Biochemist: The target is a ferritin-like domain-containing protein from Bacillales.

Target sequence: MLENSYIFSAINCYAKLAKMAPNVAERNQILEIRNDEIKHFHQFVQIYTNVTGQQPKPQITEECPNTYLQGLEFAIEDEQKTVDFYLEISDETSDAHLKELLRRIAADEQNHAVWFLYYFVKSK

Starting minibinder: QRRRRRDAFEERLDELDRILRELARRFDHHHHHHHHSSAVDLAYLLARIILRLAVLYGFEIDEDDVEDLFEAILRRQ

Structure prediction before any mutation:
């Protein structure tokens, strides 16, 4: 039986993407972006556990793209949709602290999308 | 395949919200409209936010999890 380990899809796929990067500078930036995603994941786990008293249950992630260009395309689209999602949730909450946190995370995701788009253009 | 995951993602969010709305309706129906309705409205909003984030991060959420979360928030009021 395969071990079920929780990995947010972007966290797993960006590790694979970094391995395909054509140079150290791109690899290091992609890994830095991945570290931001890991931070956001842990922040959410803290919130969920504090409210429920339980840890969230992991889910199987989808497979990652097999080429650098496809991986960059995946990352751009995923980051852009994630920005919209965080902003939508931020607009729905009246809690000033949560609203600000979600907006900061959305800004991080938007910045990630810009880096991935830059690398996509350079790779063409 | 990527599009199918995003479609399934949105469908799951809608299903969880439907479950949550029904829970909120049942508690509001059985409690006094003024005081408990405000607490129920807040519990619904916070639960909705937390559930949507849980799905975003790829956590498995079933109907019992929704009920437990909603009731946990409501009890903290």
């Amino acid at each position: 039986m395969l071990e079920n380990s929780y990995i947010f899809s972007a966290i797993n796929c960006y590790a694979k993407l970094a391995k395909m990067a054509p140079n150290v500078a791109e690899r290091n930036q992609i890994l830095e972006i991945r570290n931001d995603e890991i931070k956001h994941f842990h922040q959410f786990v803290q919130i969920y556990t504090n409210v429920t008293g339980q840890q969230p249950k992991p889910q199987i992630t989808e497979e990652c793209p097999n080429t650098y260009l496809q991986g960059l395309e995946f990352a751009i689209e995923d980051e852009q949709k994630t920005v919209d999602f965080y902003l939508e949730i931020s607009d729905e909450t009246s809690d000033a602290h949560l609203k600000e946190l979600l907006r900061r995370i959305a800004a991080d995701e938007q910045n990630h999308a810009v880096w991935f788009l830059y690398y996509f253009v350079k790779s063409k | 395949q990527r599009r199918r995951r995003r479609d399934a993602f949105e469908e799951r969010l809608d299903e969880l919200d439907r479950i949550l709305r029904e829970l909120a309706r049942r508690f509001d129906h059985h409690h006094h409209h003024h005081h408990h309705s405000s607490a129920v409205d807040l519990a619904y909003l916070l639960a909705r936010i937390i559930l949507r984030l849980a799905v975003l991060y790829g956590f498995e959420i079933d109907e019992d999890d929704v009920e437990d979360l909603f009731e946990a928030i409501l009890r903290r009021q």

Structural biologist: Every structure and binding outcome here is a computed prediction, not a measurement.

Biochemist: Is L56R harmful or helpful?

Structural biologist: Helpful, by prediction, so it becomes the incumbent. Leu56, in the binder's second helix, lies against target Phe85 and Tyr86. Arginine instead forms salt bridges with target Glu37, Asp78, Glu79 and Glu109, an acidic cluster that plausibly suits a long, positive side chain. The pose also shifts: binder Leu45 meets target Ile89, Glu92 and Thr93, while binder Leu13 leaves target Phe85.

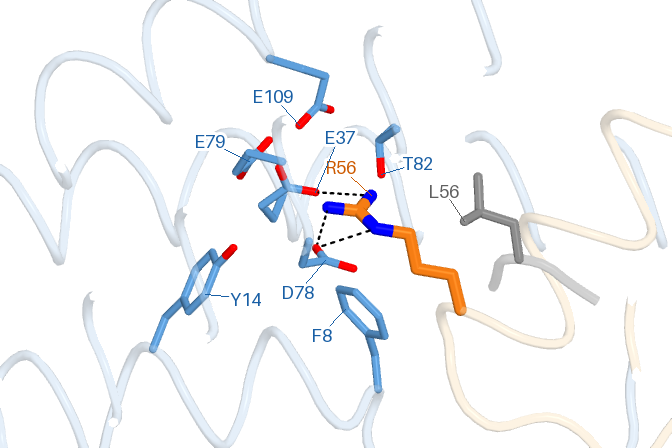
L56R with target Phe8, Tyr14, Glu37, Asp78, Glu79, Thr82 and Glu109, showing the old side chain gray, the new orange and the target blue. Throughout, dashed lines are the polar contacts of just the one model drawn; a bond that most other predictions lack is treated as absent in the text.

Biochemist: Gain, loss or no change from F9W+R52Q+I73L?

Structural biologist: No predicted change, so the incumbent stays. In the first helix, Trp9 only grazes target Asp78 and Lys81. Gln52 rests on target Phe85, as arginine does. In the third helix, Leu73 sits more snugly against target Val51. Together, these modest adjustments seem to add little.

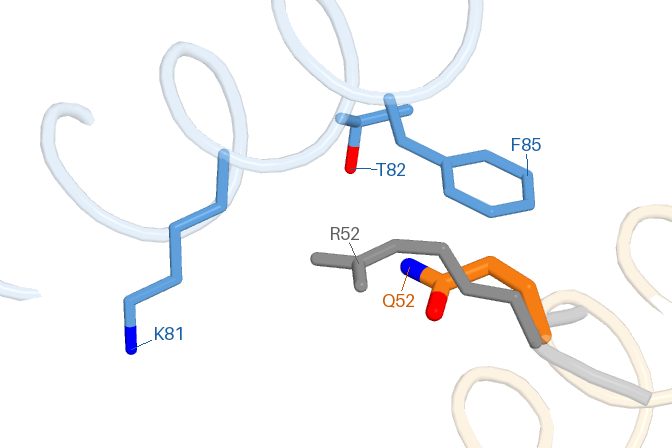
R52Q with target Lys81, Thr82 and Phe85.

Biochemist: Is R2Q affinity-enhancing, affinity-reducing or affinity-neutral?

Structural biologist: Affinity-neutral as modelled, and not kept. Arg2, in a loop at the binder's start, has no steady partner. Glutamine reaches target Phe74, without evident benefit.

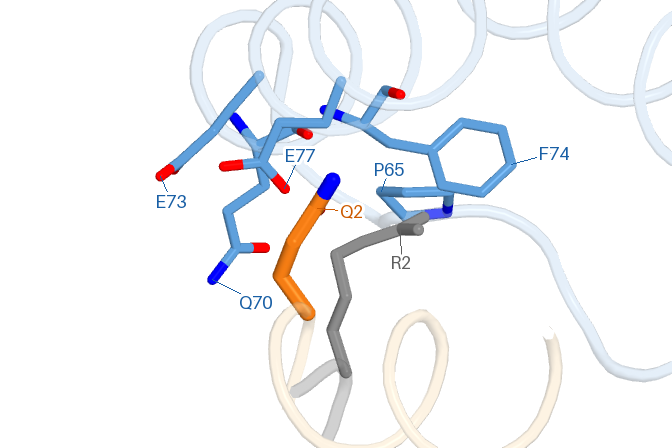
R2Q with target Pro65, Gln70, Glu73, Phe74 and Glu77.

Biochemist: I'm deciding whether to order I49K. Does it bind better or worse than the incumbent?

Structural biologist: Worse; predicted binding drops, so Ile49 stays. From the second helix, it nestles among target Phe85, Ile89 and Leu102. Lysine keeps target Ile89 and meets Glu88 but leaves the others, and binder Leu45 loses its contacts. Although binder Leu53 gains some, a charge probably fits this hydrophobic patch poorly.

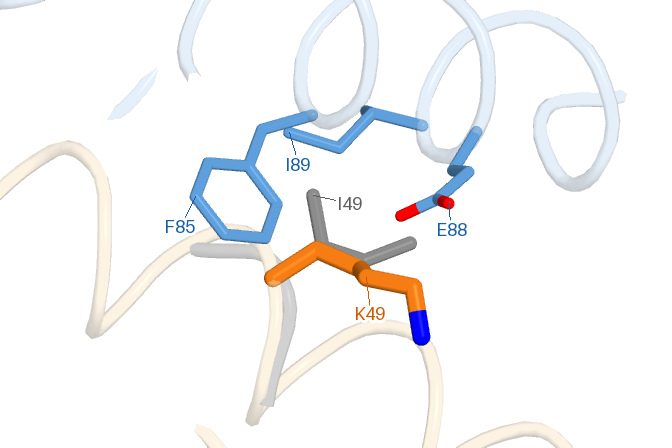
I49K with target Phe85, Glu88 and Ile89, the old binder overlaid on the new pose.

Biochemist: Would R6M+D41Q+F59V+E60R make the binder better?

Structural biologist: Probably, yes; the prediction improves, and all four carry forward. Arg6, in the first helix, sits near the like-charged target Lys81. Methionine removes that likely repulsion and lies against target Phe74, Glu77 and Lys81. Gln41 has no steady partner. In the loop after the second helix, the smaller Val59 retains target Phe44 and Pro56, while Arg60 preserves the backbone hydrogen bond to target Lys57. Binder Asp65 loses its salt bridge to that lysine. No single change can take the credit.

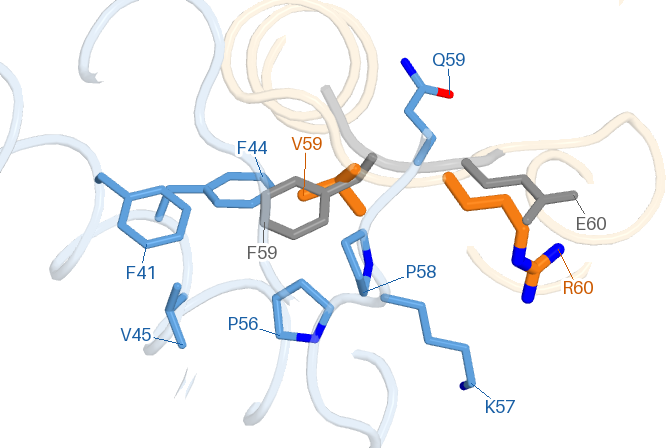
F59V+E60R with target Phe41, Phe44, Pro56, Lys57, Pro58 and Gln59.

Biochemist: Is R52Y harmful or helpful?

Structural biologist: Helpful, the prediction says, and it joins the incumbent. Arg52, in the second helix, leans on target Phe85. Tyrosine keeps that contact, fits against target Thr82 and hydrogen-bonds to its side chain and backbone. Binder Arg56 also settles against that threonine. A ring tipped with a hydroxyl seems to span this site in a way neither arginine nor the earlier glutamine does.

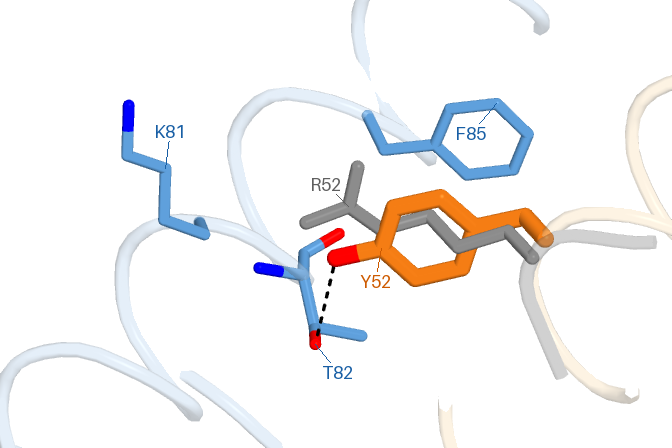
R52Y with target Lys81, Thr82 and Phe85.

Biochemist: Gain, loss or no change from R76M?

Structural biologist: No change in computed binding, so Arg76 stays. Near the end of the third helix, it touches target Val51 and hydrogen-bonds to the backbone of target Asn50. Methionine keeps only the valine contact, suggesting the hydrogen bond contributes little.

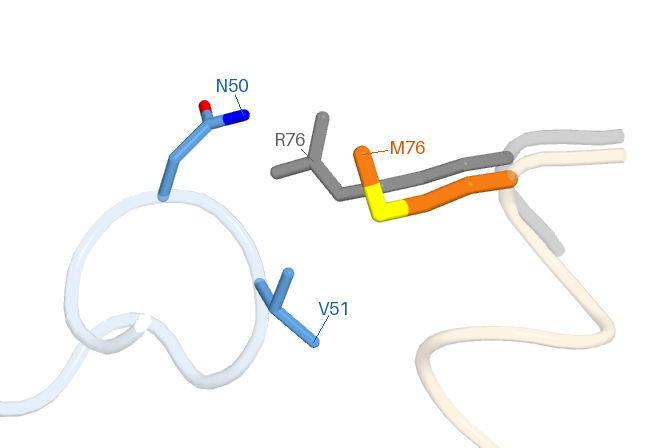
R76M with target Asn50 and Val51.

Biochemist: How would you categorise E10D+Y57I+L69F?

Structural biologist: Affinity-reducing, by prediction, so it is dropped. Asp10 keeps the salt bridge to target Lys81 but loses glutamate's packing there. Ile57, in the second helix, still touches target Phe41 and Phe44, though without an aromatic ring. Phe69, in the third, presses against target Ile47, Tyr48 and Val51, while binder Ile50 leaves the first two. The added bulk may disturb neighbouring packing, but this trial cannot separate the causes.

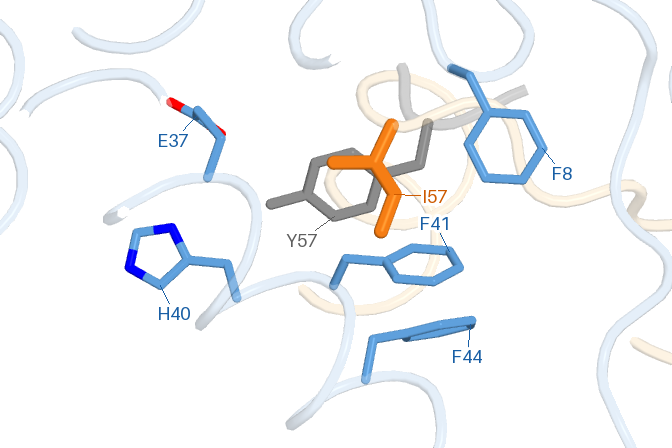
Y57I with target Phe8, Glu37, His40, Phe41 and Phe44.

Biochemist: If I order R76Q, should I expect better or worse binding?

Structural biologist: Neither; it is predicted to be about the same, and the incumbent stands. Glutamine reproduces arginine's contacts with target Asn50 and Val51. As with methionine, losing the charge here appears harmless.

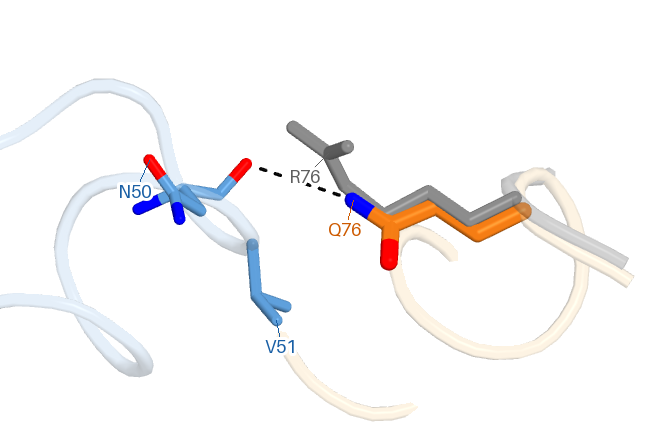
R76Q with target Asn50 and Val51.

Biochemist: Would A54W+R56N+L69Y make the binder better?

Structural biologist: Probably not; it is predicted to be far worse and is discarded. The variant cannot be placed reliably, so its contacts are unknown. In the incumbent, Ala54 sits against target Phe44, Arg56 reaches the acidic cluster, and Leu69 skims target Val51 and Thr52. Tryptophan might crowd the interface, and asparagine lacks arginine's reach and charge, but both explanations are conjecture.

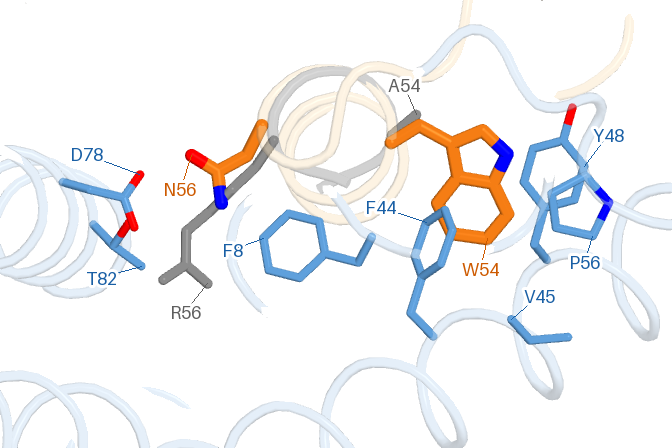
A54W+R56N overlaid on the earlier pose, with target Phe8, Phe44, Tyr48, Pro56, Asp78 and Thr82.

Biochemist: Is A8R+L13V+H35Y harmful or helpful?

Structural biologist: Helpful, as modelled, and this becomes the incumbent. Ala8, in the first helix, has no steady partner, whereas arginine forms a salt bridge with target Glu62. Binder positions 13 and 35 make no lasting target contact before or after. The new charge pair is the visible explanation, though it is not tested alone.

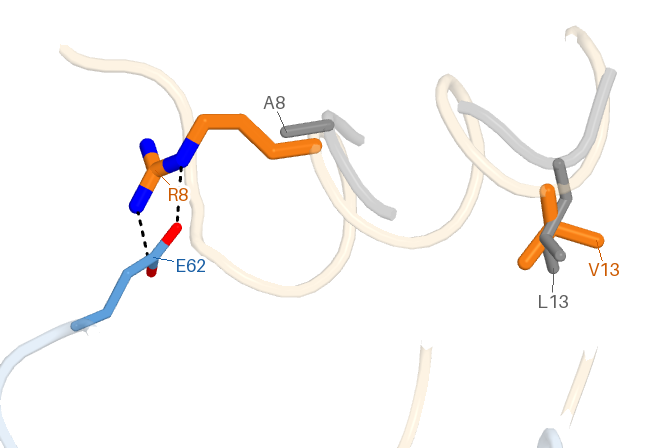
A8R+L13V with target Glu62.

Biochemist: Gain, loss or no change from Y57F+L69E+A72K?

Structural biologist: A large predicted loss, so none is kept. Phe57 retains target Phe41 and Phe44 and adds His40. In the third helix, Glu69 only brushes target Tyr48, and Lys72 meets target Thr52 where alanine touches Val51. Binder Arg5 loses its bridge to target Glu62, and binder Leu46 and Ala54 lose their packing. Charges beside a largely hydrophobic surface may be costly, but the missing tyrosine hydroxyl could also matter.

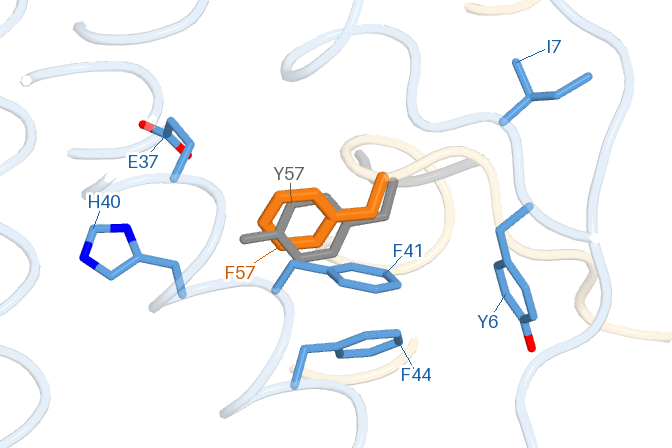
Y57F with target Tyr6, Ile7, Glu37, His40, Phe41 and Phe44.

Biochemist: Which category does R2P fall into?

Structural biologist: Affinity-neutral, by prediction, and not adopted. Neither arginine nor proline steadily engages the target from this end of the binder.

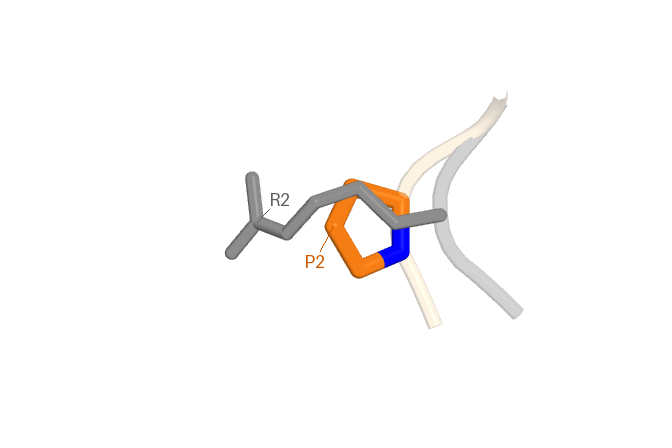
R2P, with no target residue close enough to draw.

Biochemist: I'm considering ordering E71D. Better or worse than the incumbent?

Structural biologist: Neither; expected binding is about the same, so Glu71 stays. The change shortens a third-helix side chain while preserving its charge, and neither version has a lasting target contact.

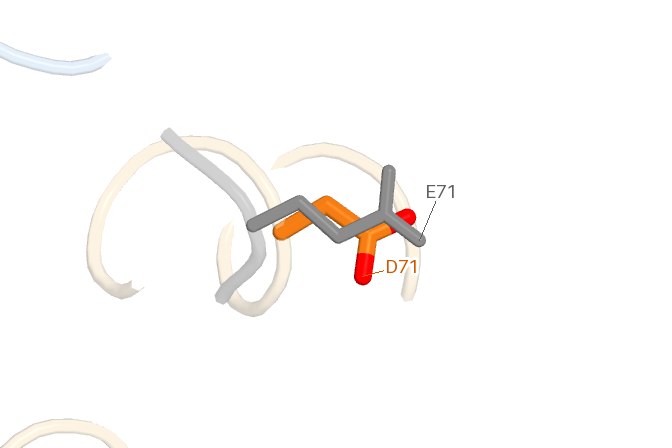
E71D, with no target residue near enough to show.

Biochemist: Would Q41M+L46A+R56T make the binder better?

Structural biologist: Probably not; the prediction is worse, and the incumbent remains. All three lie in the second helix. Met41 loses a faint contact with target Glu92, and Ala46 no longer reaches target Leu98. Thr56 gives up the acidic cluster and target Thr82, merely grazing target Ser9. The lost salt bridges are a likely cause, though lost hydrophobic packing may contribute.

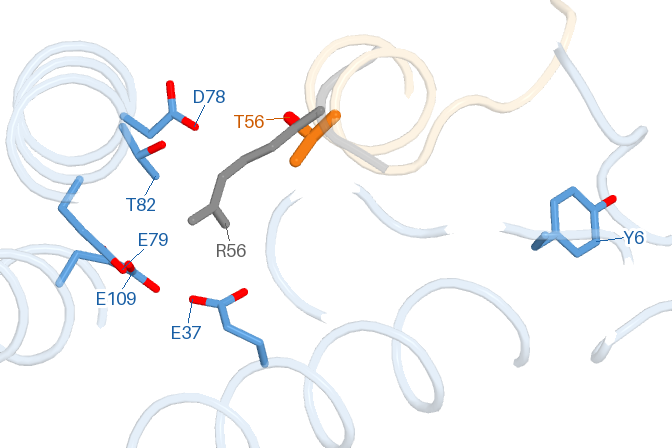
R56T with target Tyr6, Glu37, Asp78, Glu79, Thr82 and Glu109.

Biochemist: Is I50L harmful or helpful?

Structural biologist: Neither, according to the prediction, so Ile50 stays. From the second helix it touches target Ile47 and Tyr48, whereas leucine touches target Phe44 and Ile47, apparently an even hydrophobic trade. Elsewhere, binder Tyr57 gains a hydrogen bond to target Glu37, and binder Arg4 loses its bridge to target Glu77.

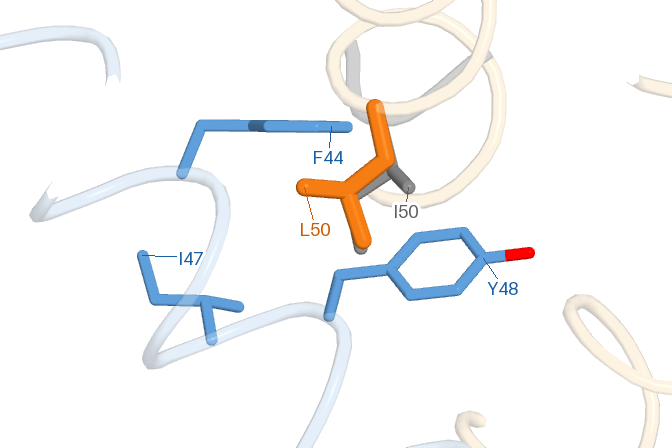
I50L with target Phe44, Ile47 and Tyr48.

Biochemist: Gain, loss or no change from R4Y+R56V+Y57I+R76N?

Structural biologist: A large computed loss, and the set is dropped. Tyr4 trades the bridge to target Glu77 for contacts with target Pro65, Gln70 and Phe74. Val56 cannot pair with the acidic cluster, Ile57 keeps target Phe41 but loses Phe44, and Asn76 hardly reaches target Val51. The result fits an important role for binder Arg56 and Tyr57 without isolating either.

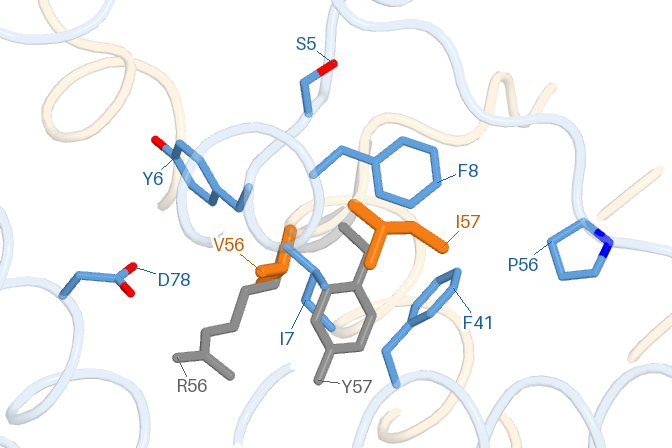
R56V+Y57I with target Tyr6, Ile7, Phe8, Phe41, Pro56 and Asp78.

Biochemist: Is G58D affinity-enhancing, affinity-reducing or affinity-neutral?

Structural biologist: Affinity-neutral as modelled, so the loop keeps Gly58. Aspartate preserves the backbone hydrogen bond to target Gln59, adds hydrogen bonds to target Ser9 and touches target Thr61. Binder Arg5 loses its hydrogen bond to the backbone of target Glu63. The contacts don't clearly explain why the additions bring no gain.

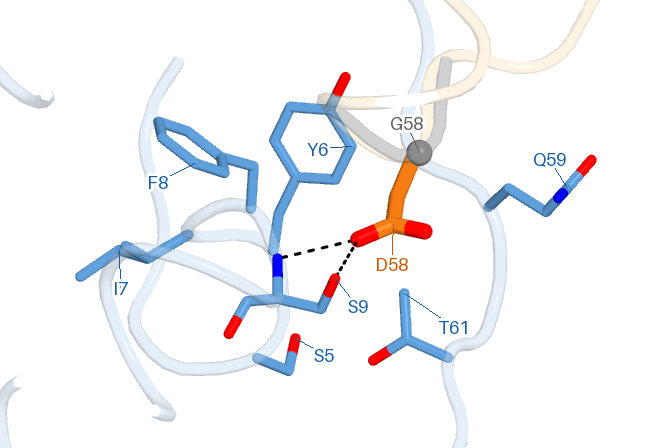
G58D with target Tyr6, Ile7, Phe8, Ser9, Gln59 and Thr61.

Biochemist: Which design comes out best overall?

Structural biologist: The one combining L56R, R6M+D41Q+F59V+E60R, R52Y and A8R+L13V+H35Y. It is predicted to bind far better than the start, with a confidently modelled interface.

Final sequence: QRRRRMDRFEERVDELDRILRELARRFDHHHHHHYHSSAVQLAYLLARIILYLAVRYGVRIDEDDVEDLFEAILRRQ

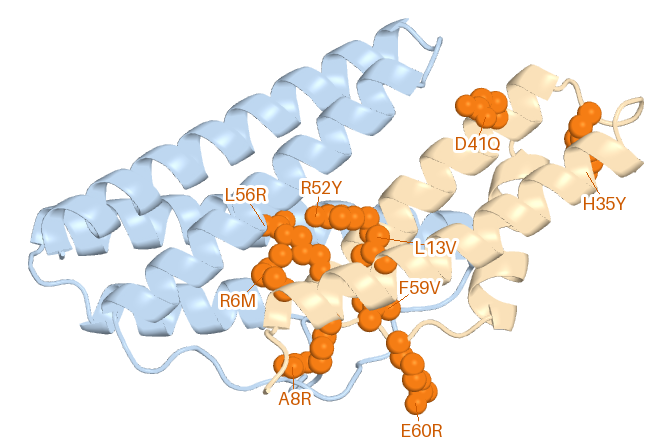
The final complex, with the target pale blue, the binder pale orange and side chains that differ from the start as orange spheres.

Biochemist: So what does this target want from a binder?

Structural biologist: The predictions favor an interface built around the second helix. The clearest evidence, from single changes, supports Arg56 reaching the target's acidic cluster, Tyr52 spanning target Thr82 and Phe85, and hydrophobic Ile49 against target Phe85, Ile89 and Leu102. Binder Leu45 and Leu46 extend that packing, while Leu53, Ala54 and Tyr57 gather around target Phe44. Binder position 50 accepts isoleucine or leucine, and the following loop pairs its backbone with target Lys57 and Gln59.

Less certainly, because the changes come in groups, the predictions favor uncharged Met6 beside target Lys81 and positive Arg8 near target Glu62. Binder positions 2, 71 and 76 tolerate the single changes tried.

They disfavor lysine at binder position 49. Every combination that replaces binder Arg56 with something short and neutral, replaces Tyr57, or puts a ring or charge at position 69 also fares worse, so those are best avoided, even though their individual costs remain unresolved.